Vasohibin 1 is an enzyme that removes the C-terminal tyrosine from α-tubulin. The target here is a deuterostome sequence, possibly just one domain of the protein, and the design is a 63-residue minibinder with two helices.

Target sequence: MWRHVARIHPDGERVAERIRGAADLPKIPIPSVPAFQPSTPIPERLEAVQRYIRELQYNHTGTQFFEIKKSRPLTGLMDLAKEMTKEALPIKCLEAVILGIYLTNNMTTLDRFPISFKTHFSGNYFRHIVLGVNFGGRYGALGISRREELMYKAPVFRTLSELIFDFEEAYRRCWHTLKKVKLGHCVSHDPHSVEQIEWKHSILDLDKLSREDFRKELERHARDMRLKIGKGTGPPSPTKDRKKDVSSPQRGQASPHRRNSRGDRRPSGEKKPADSKAMPDLNGYQIRV

Starting binder: MSEEEEELRELIKAANALLKYIRENEDDEDPEVIEELRDFHRALYRYILELFDRIEEKEDDDN

Predicted complex (target, then binder):
Amino acid sequence: MWRHVARIHPDGERVAERIRGAADLPKIPIPSVPAFQPSTPIPERLEAVQRYIRELQYNHTGTQFFEIKKSRPLTGLMDLAKEMTKEALPIKCLEAVILGIYLTNNMTTLDRFPISFKTHFSGNYFRHIVLGVNFGGRYGALGISRREELMYKAPVFRTLSELIFDFEEAYRRCWHTLKKVKLGHCVSHDPHSVEQIEWKHSILDLDKLSREDFRKELERHARDMRLKIGKGTGPPSPTKDRKKDVSSPQRGQASPHRRNSRGDRRPSGEKKPADSKAMPDLNGYQIRV
Amino acid sequence: MSEEEEELRELIKAANALLKYIRENEDDEDPEVIEELRDFHRALYRYILELFDRIEEKEDDDN
């Protein structure tokens, strides 16, 4: 082991000595990918999927283990999700969305749609993404974050607005102001689909929308998903136009926080400004996407 | 930057170099060697995350 590390790293022997100081590392078992009996209720399956995502752990370092191009066909993203389950490395929020889709493809009565947030805190903007779900007309979410309130939501919300307002309140409790919400359309359950995920079916700017209009736009998006408006999956025409109609252009937002950090926490000059003591440390080491 | 933060950064660089080696050579190296390196890398990265959190807690206590 250590001779391999010493040969492959540019500073090999110095690095091998540092790693050898941690040599009694416990073996970490690969988390078991959840498998379900057909009789297992969907809410229980969602809980198991979320437990699996947690077991991979949130990667709050600056390293990105998997490069996700949002414009890739779904089949390519599903191949990447399969590799995530094999490597079992810590993940970020977008990786958790891709995994959530992969792990729920066999749940044909569950709708899955991406939800992206843009927030503001202390002069900076932050991005985050979760996988919205709808089961039996109830909304929930799957995802990963350093903050428990910004990831899993059981499918108990009666409206899309109630789900989004719950996330907004969670952000408010950590002094983030929600600025923008981007809602994707329902993702195909076919892991071999050549269609792209539609990341931005609705783009809602809270600086431009009243509270009433924001709620109305959220409910319009929910209706669009329910009625398959803006997605070429309505009553199908047998023509070739159908392929063209379901092939939506990629419009996802890349998370910018990944560029800023390589596992560095707050530098000494940046950590804990006096006014942020009651605020979570979202600017330095807990930047959520 | 503290001495601990510098060591954490160096461990991350080493772990990332190891992963790059594994991914680039997984088809050419002995499968048993690759699996051992993957097991080690996974354990090392969990230690890195724990060390990251421990440094964060120490900074909170010092304030």

The site runs from the target's N-terminal helices, past the loop carrying Leu25 and Ile28, to a patch formed by Thr61, Thr63, Phe65, Leu89 and Pro90. Charged target residues such as Arg14, Glu87 and Arg146 border it. All structures and binding effects below come from computation, and none has been measured. Each mutant is built on the running best, initially the starting binder.

## Mutant 1: positions 46 and 59

With Arg46→Ala and Glu59→Asp, the binder's predicted hold on the target loosens. Arg46, in the second helix, lies against the target's Ile28 and Gln57 and hydrogen-bonds to Gln57 and the Glu55 backbone. Alanine keeps only the Ile28 contact, and the binder shifts. Glu59 merely grazes the target's Lys272, and Asp59 has no stable partner. Losing arginine's reach and hydrogen bonds is the likelier cause, though the two substitutions are not separated. The starting binder stays.

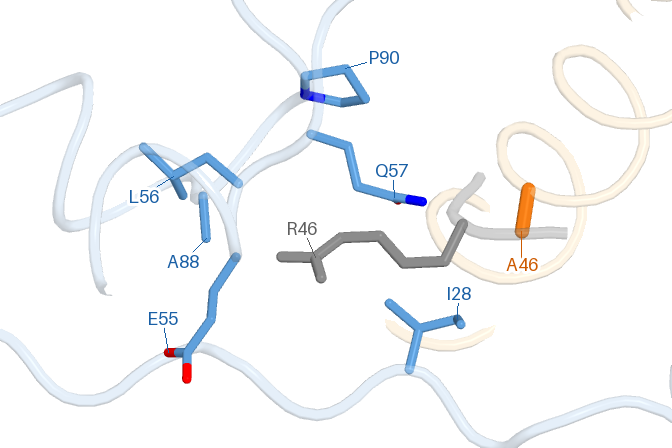
Arg46→Ala beside the target's Ile28, Glu55 and Gln57, with the old side chain gray, the new one orange and target residues blue. The close-ups each come from a single predicted structure, whose polar contacts are dashed; the discussion ignores those that don't recur across predictions.

## Mutant 2: positions 11 and 23

Binding-wise, the Leu11→Phe, Arg23→Val variant is predicted to be severely impaired. Both positions are in the first helix. Leu11 rests on the target's Ile19, while Arg23 forms a salt bridge with the target's Glu87 and a hydrogen bond to its Phe65 backbone. The mutant cannot be placed on the target with confidence, so its contacts are unknown. Phenylalanine may be too bulky, and valine can make neither of arginine's polar interactions and is a poorer helix former. Neither is kept.

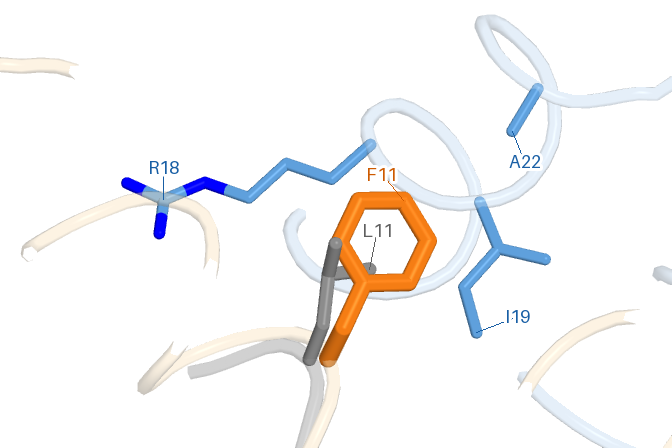
Leu11→Phe near the target's Arg18, Ile19 and Ala22, with the mutant laid onto the earlier design's pose.

## Mutant 3: positions 45 and 59

For Tyr45→Phe with Glu59→Arg, the modelled interface is likely better than that of the running best. Tyr45, midway along the second helix, hydrogen-bonds to the target's Thr61 and Thr63 and leans on Thr61 and Phe65. Phenylalanine gives up those bonds but, in a shifted pose, nestles against all three residues and Pro90. Arg59 only brushes the target's Leu282. A plausible reading is that this patch values a well-seated ring more than a hydroxyl, which is costly to strip of water. Both substitutions are carried forward.

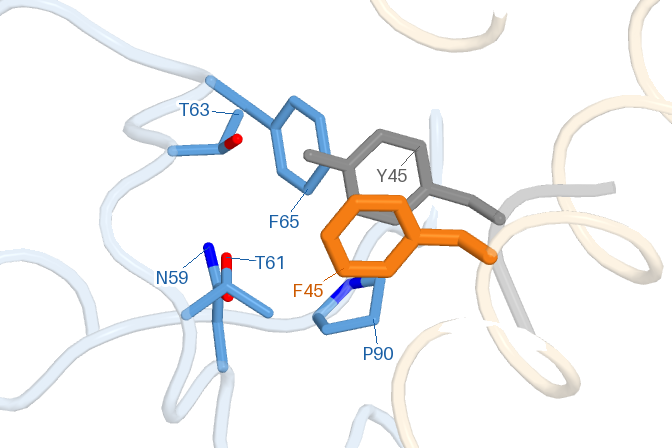
Tyr45→Phe among the target's Thr61, Thr63, Phe65 and Pro90.

## Mutant 4: positions 45 and 59

Swapped into the running best, Phe45→Leu and Arg59→Asp impair predicted binding. Leucine still reaches the target's Phe65 and Pro90 but loses both threonines, and Asp59 makes no lasting contact. The binder also moves, breaking the hydrogen bond from its Asp53 to the target's His60, although its Asn16 regains one to the target's Thr63. Leucine may be too small to cover what the flat ring covers. Phe45 and Arg59 stay.

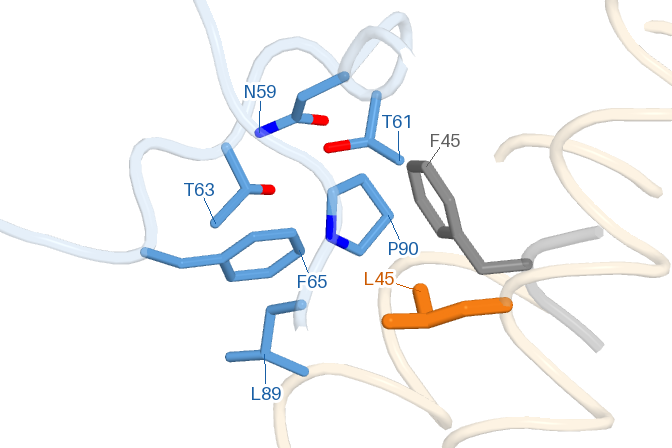
Phe45→Leu with the target's Thr61, Thr63, Phe65 and Pro90.

## Mutant 5: positions 52 and 59

With Phe52→Tyr and Arg59→Glu, the computed hold on the target is essentially unchanged. Phe52, late in the second helix, contacts the target's His60, Thr61 and Leu282, whereas tyrosine keeps only His60. Glu59 loses arginine's faint touch on Leu282. Restoring that glutamate at no evident cost hints that Phe45 mattered more in mutant 3, though Tyr52 could mask an effect. The running best stands.

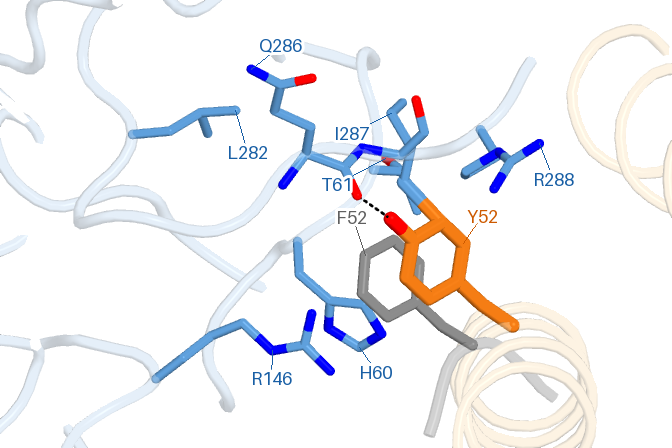
Phe52→Tyr near the target's His60, Thr61 and Leu282.

## Mutant 6: positions 6 and 10

The Glu6→Pro, Glu10→Pro variant is expected to bind less well. In the running best, both glutamates sit loosely by the target's Arg18, with Glu10 also near Arg14. Pro6 gains a contact with Arg18, while Pro10 holds on to nothing. Proline lacks the backbone NH that a helix needs, so two of them probably unsettle the first helix, besides removing negative charge next to the arginines. Both are dropped.

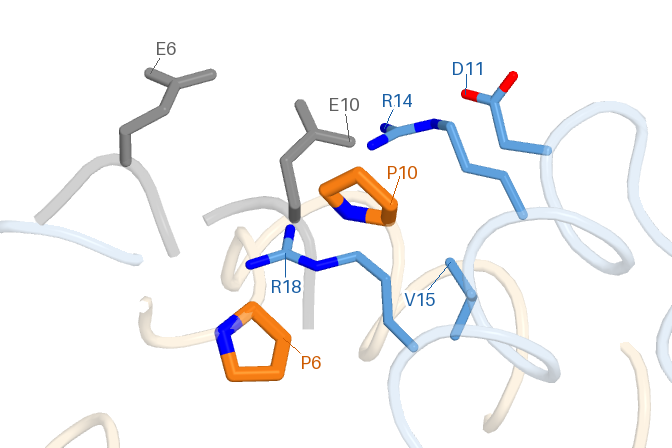
Glu6→Pro and Glu10→Pro opposite the target's Arg14, Val15 and Arg18.

## Mutant 7: positions 38 and 59

For Arg38→Asn with Arg59→Tyr, the predicted interface is likely far worse than that of the running best. Arg38, in the second helix, forms a salt bridge with the target's Glu87, and the shorter, neutral asparagine finds no partner. Tyr59 settles against the target's Ala278, Met279 and Pro280 as the pose changes. The lost bridge is the obvious suspect, and the new contacts with the target's tail do not rescue the mutant. It is set aside.

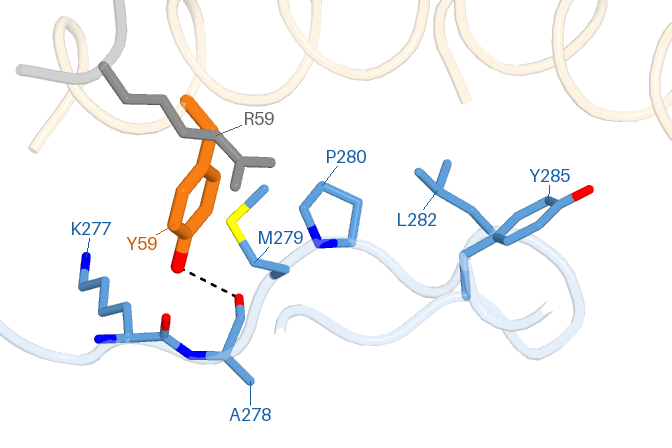
Arg59→Tyr beside the target's Ala278, Met279 and Pro280.

## Mutant 8: positions 37 and 39

Introducing Leu37→Phe and Asp39→Ala into the running best sharply impairs modelled binding. Position 37, early in the second helix, meets the target's Met1 with either side chain, so the ring adds no new partner. Ala39 still touches the target's Lys27 and gains a backbone hydrogen bond with its Ile28, but aspartate's salt bridge to Lys27 is gone. That loss, crowding at 37, or both could underlie the result and the shifted pose. Neither substitution is retained.

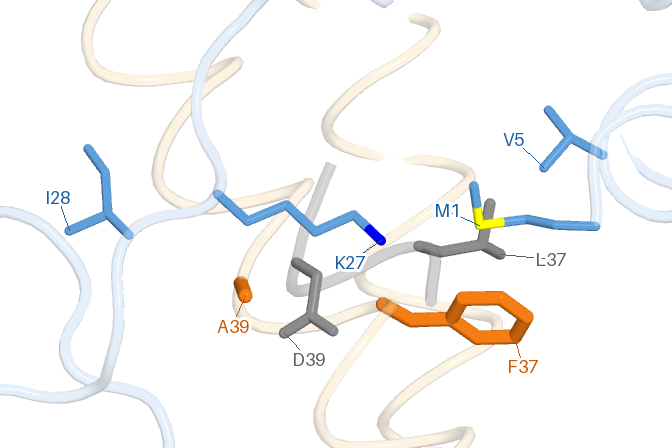
Leu37→Phe and Asp39→Ala with the target's Met1, Val5, Lys27 and Ile28.

## Mutant 9: positions 7 and 29

With Glu7→Asp and Glu29→Ser, the binder's predicted grip stays about the same. Glu7 in the first helix skims the target's Arg18, and Glu29 in the connecting loop skims its His4. Both shorter replacements lose touch, and the binder shifts. These positions appear peripheral, and the running best is unchanged.

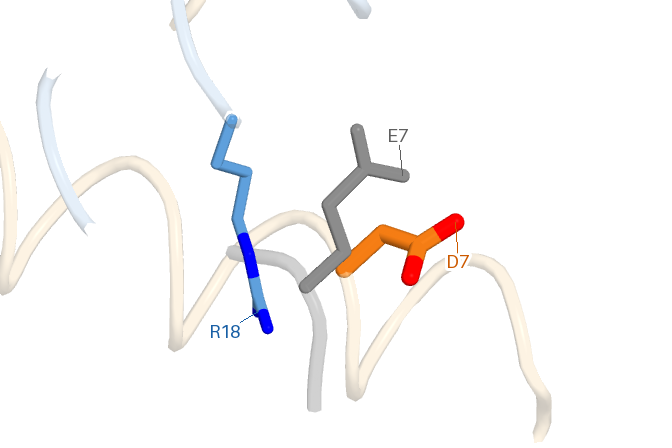
Glu7→Asp near the target's Arg18.

## Mutant 10: positions 6 and 13

Binding-wise, the Glu6→Lys, Lys13→Glu variant is predicted to be improved. Glu6 has only a glancing contact with the target's Arg18, and Lys6 has none that persists. Position 13, further along the first helix, has no steady partner either way. The contacts do not explain this gain. Net charge is unchanged, so its redistribution along the helix may help, but that is conjecture. Both substitutions join the running best.

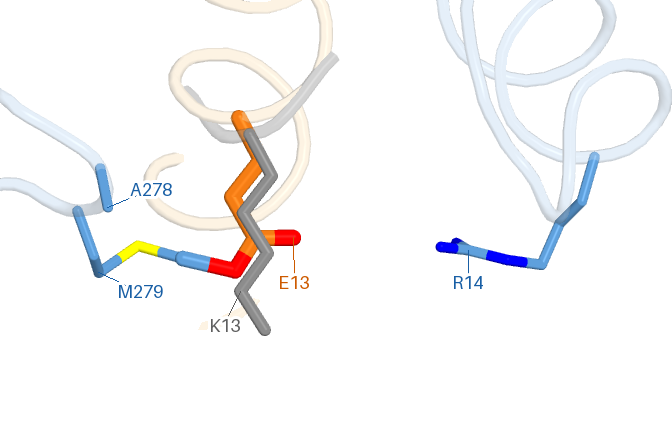
Lys13→Glu with the target's Arg14, Ala278 and Met279.

## Mutant 11: positions 13 and 37

With Glu13→Arg and Leu37→Tyr, the computed interface is likely much worse than that of the running best. Arg13 just reaches the target's His9. Leu37 contacts the target's Met1 and His4, while tyrosine hydrogen-bonds to His4 and leaves Met1. This is the second aromatic at 37 in a badly faring mutant, which suggests leucine fits better. However, the positive charge returning to 13 could also contribute. Glu13 and Leu37 remain.

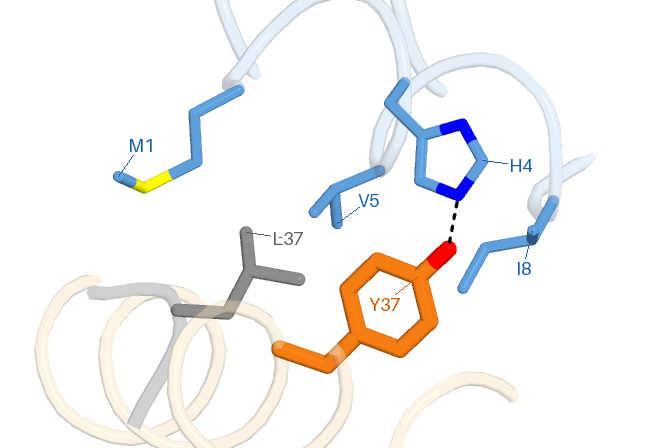
Leu37→Tyr beside the target's Met1, His4, Val5 and Ile8.

## Mutant 12: positions 18 and 45

Placed in the running best, Leu18→Phe and Phe45→Trp greatly weaken predicted binding. Leu18, in the first helix, touches the target's Ile8, and phenylalanine adds its Val5. Trp45 keeps the target's Thr61, Phe65 and Pro90 and also reaches Thr63. The binder's His41 trades the target's Phe65 for Leu89. These contacts alone would not suggest a loss, so one or both larger side chains may be overfilling the space. The pair is discarded.

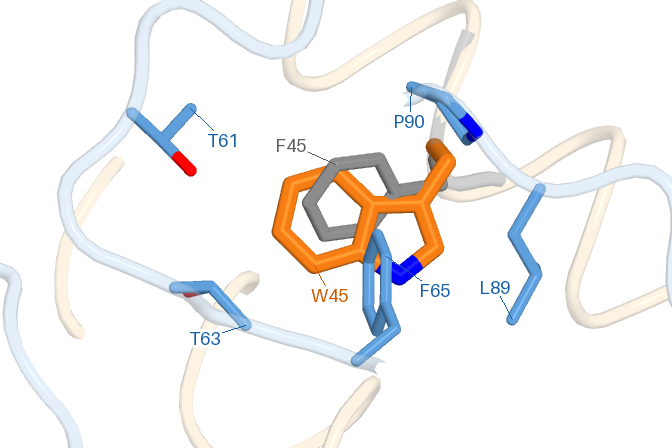
Phe45→Trp among the target's Thr61, Thr63, Phe65 and Pro90, with the old binder laid onto the new pose.

## Mutant 13: positions 39 and 46

With Asp39→Lys and Arg46→Trp, the modelled hold on the target loosens drastically. Lys39 replaces the salt bridge to the target's Lys27 with a like charge and makes no stable contact. Trp46 still lies against the target's Ile28 and Gln57 but loses Pro90, along with arginine's hydrogen bonds to Gln57 and the Leu56 backbone. Together with mutants 1 and 8, this suggests that both polar interactions matter and that bulk cannot replace them. The running best is kept.

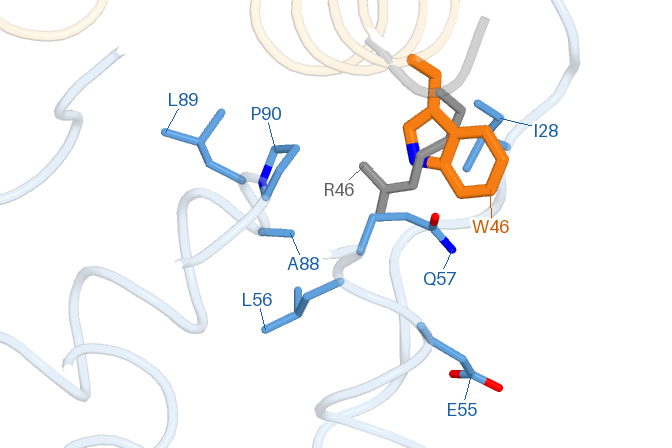
Arg46→Trp with the target's Ile28, Leu56, Gln57 and Pro90.

## Mutant 14: positions 10 and 47

The Glu10→Lys, Tyr47→Leu variant is predicted to bind more weakly. In the running best, Glu10 now forms salt bridges with the target's Arg14 and Arg18. Lysine, which those arginines should repel, only brushes the target's His9. In the second helix, Tyr47 rests on the target's Leu25, which the smaller leucine hardly reaches. Either loss could account for the decline, and neither substitution goes forward.

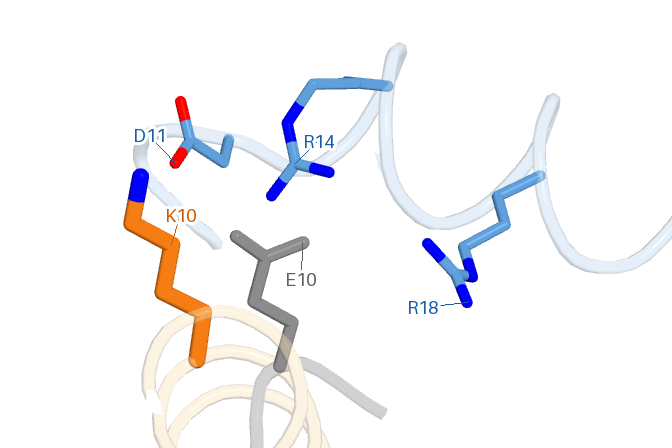
Glu10→Lys near the target's Asp11, Arg14 and Arg18.

## Mutant 15: positions 9 and 19

For Arg9→Glu with Leu19→Trp, the predicted interface is likely better than that of the running best. Position 9 stays marginal, exchanging a light touch on the target's Leu282 for its Arg288 and Val289. Leu19, in the first helix, contacts the target's Phe65 and Leu89. Tryptophan keeps both, adds Glu87 and hydrogen-bonds to the Phe65 backbone.

The binder's Arg23 gives up its own bond to that backbone and moves its salt bridge from the target's Glu87 to Glu83. The binder's Glu26 ends up near Glu87, a possible repulsion. Tryptophan's broad ring and hydrogen-bond donor offer the likeliest explanation for the gain, though Glu9 may share in it. Both are kept.

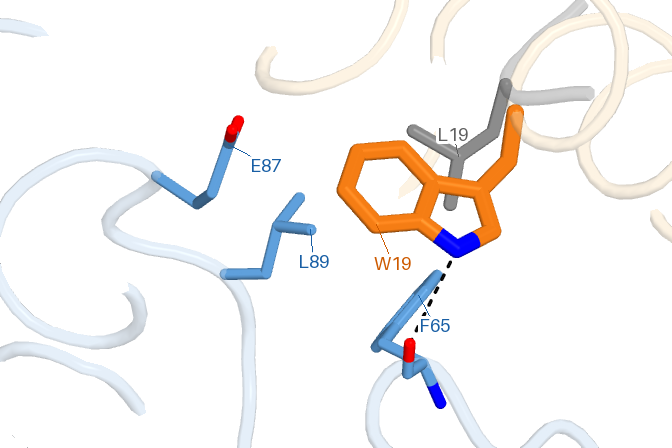
Leu19→Trp against the target's Phe65, Glu87 and Leu89.

## What this target wants

The overall best is mutant 15, carrying Glu6→Lys, Arg9→Glu, Lys13→Glu, Leu19→Trp, Tyr45→Phe and Glu59→Arg. It is predicted to bind far better than the starting binder, with a confidently modelled interface.

Final binder: MSEEEKELEELIEAANALWKYIRENEDDEDPEVIEELRDFHRALFRYILELFDRIEEKRDDDN

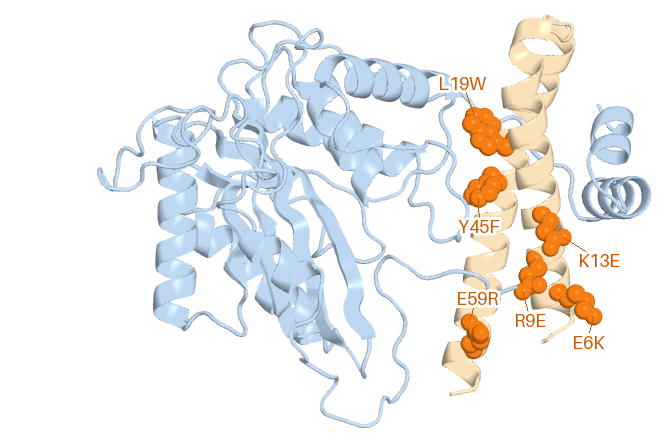
The whole final complex, with the target pale blue, the binder pale orange and side chains that differ from the start as orange spheres.

The predictions favor aromatics of the right size around the target's Phe65: tryptophan at binder position 19, where it can also bond to the backbone, and phenylalanine at 45. Elsewhere they favor keeping the binder's Leu11, Leu18 and Leu37 against the target's N-terminal helices, and its Tyr47 on the target's Leu25. Binder residues Phe40, Leu44 and Leu49 add hydrophobic contact but are untested.

Around that core, the models prefer complementary polar groups. The binder's Arg46 hydrogen-bonds to the target's Gln57 and nearby backbone. Its Arg38, Asp39 and Glu10 pair with the target's Glu87, Lys27 and Arg14/Arg18 respectively, and its Arg23 with Glu83. Binder positions 7, 29 and 52 seem to tolerate modest changes.

The things to avoid appear to be prolines in the first helix, removing or reversing those charges, aromatics at 11, 18 or 37, and leucine or tryptophan at 45. Because every mutant carries two substitutions, each of these single-position preferences remains an inference.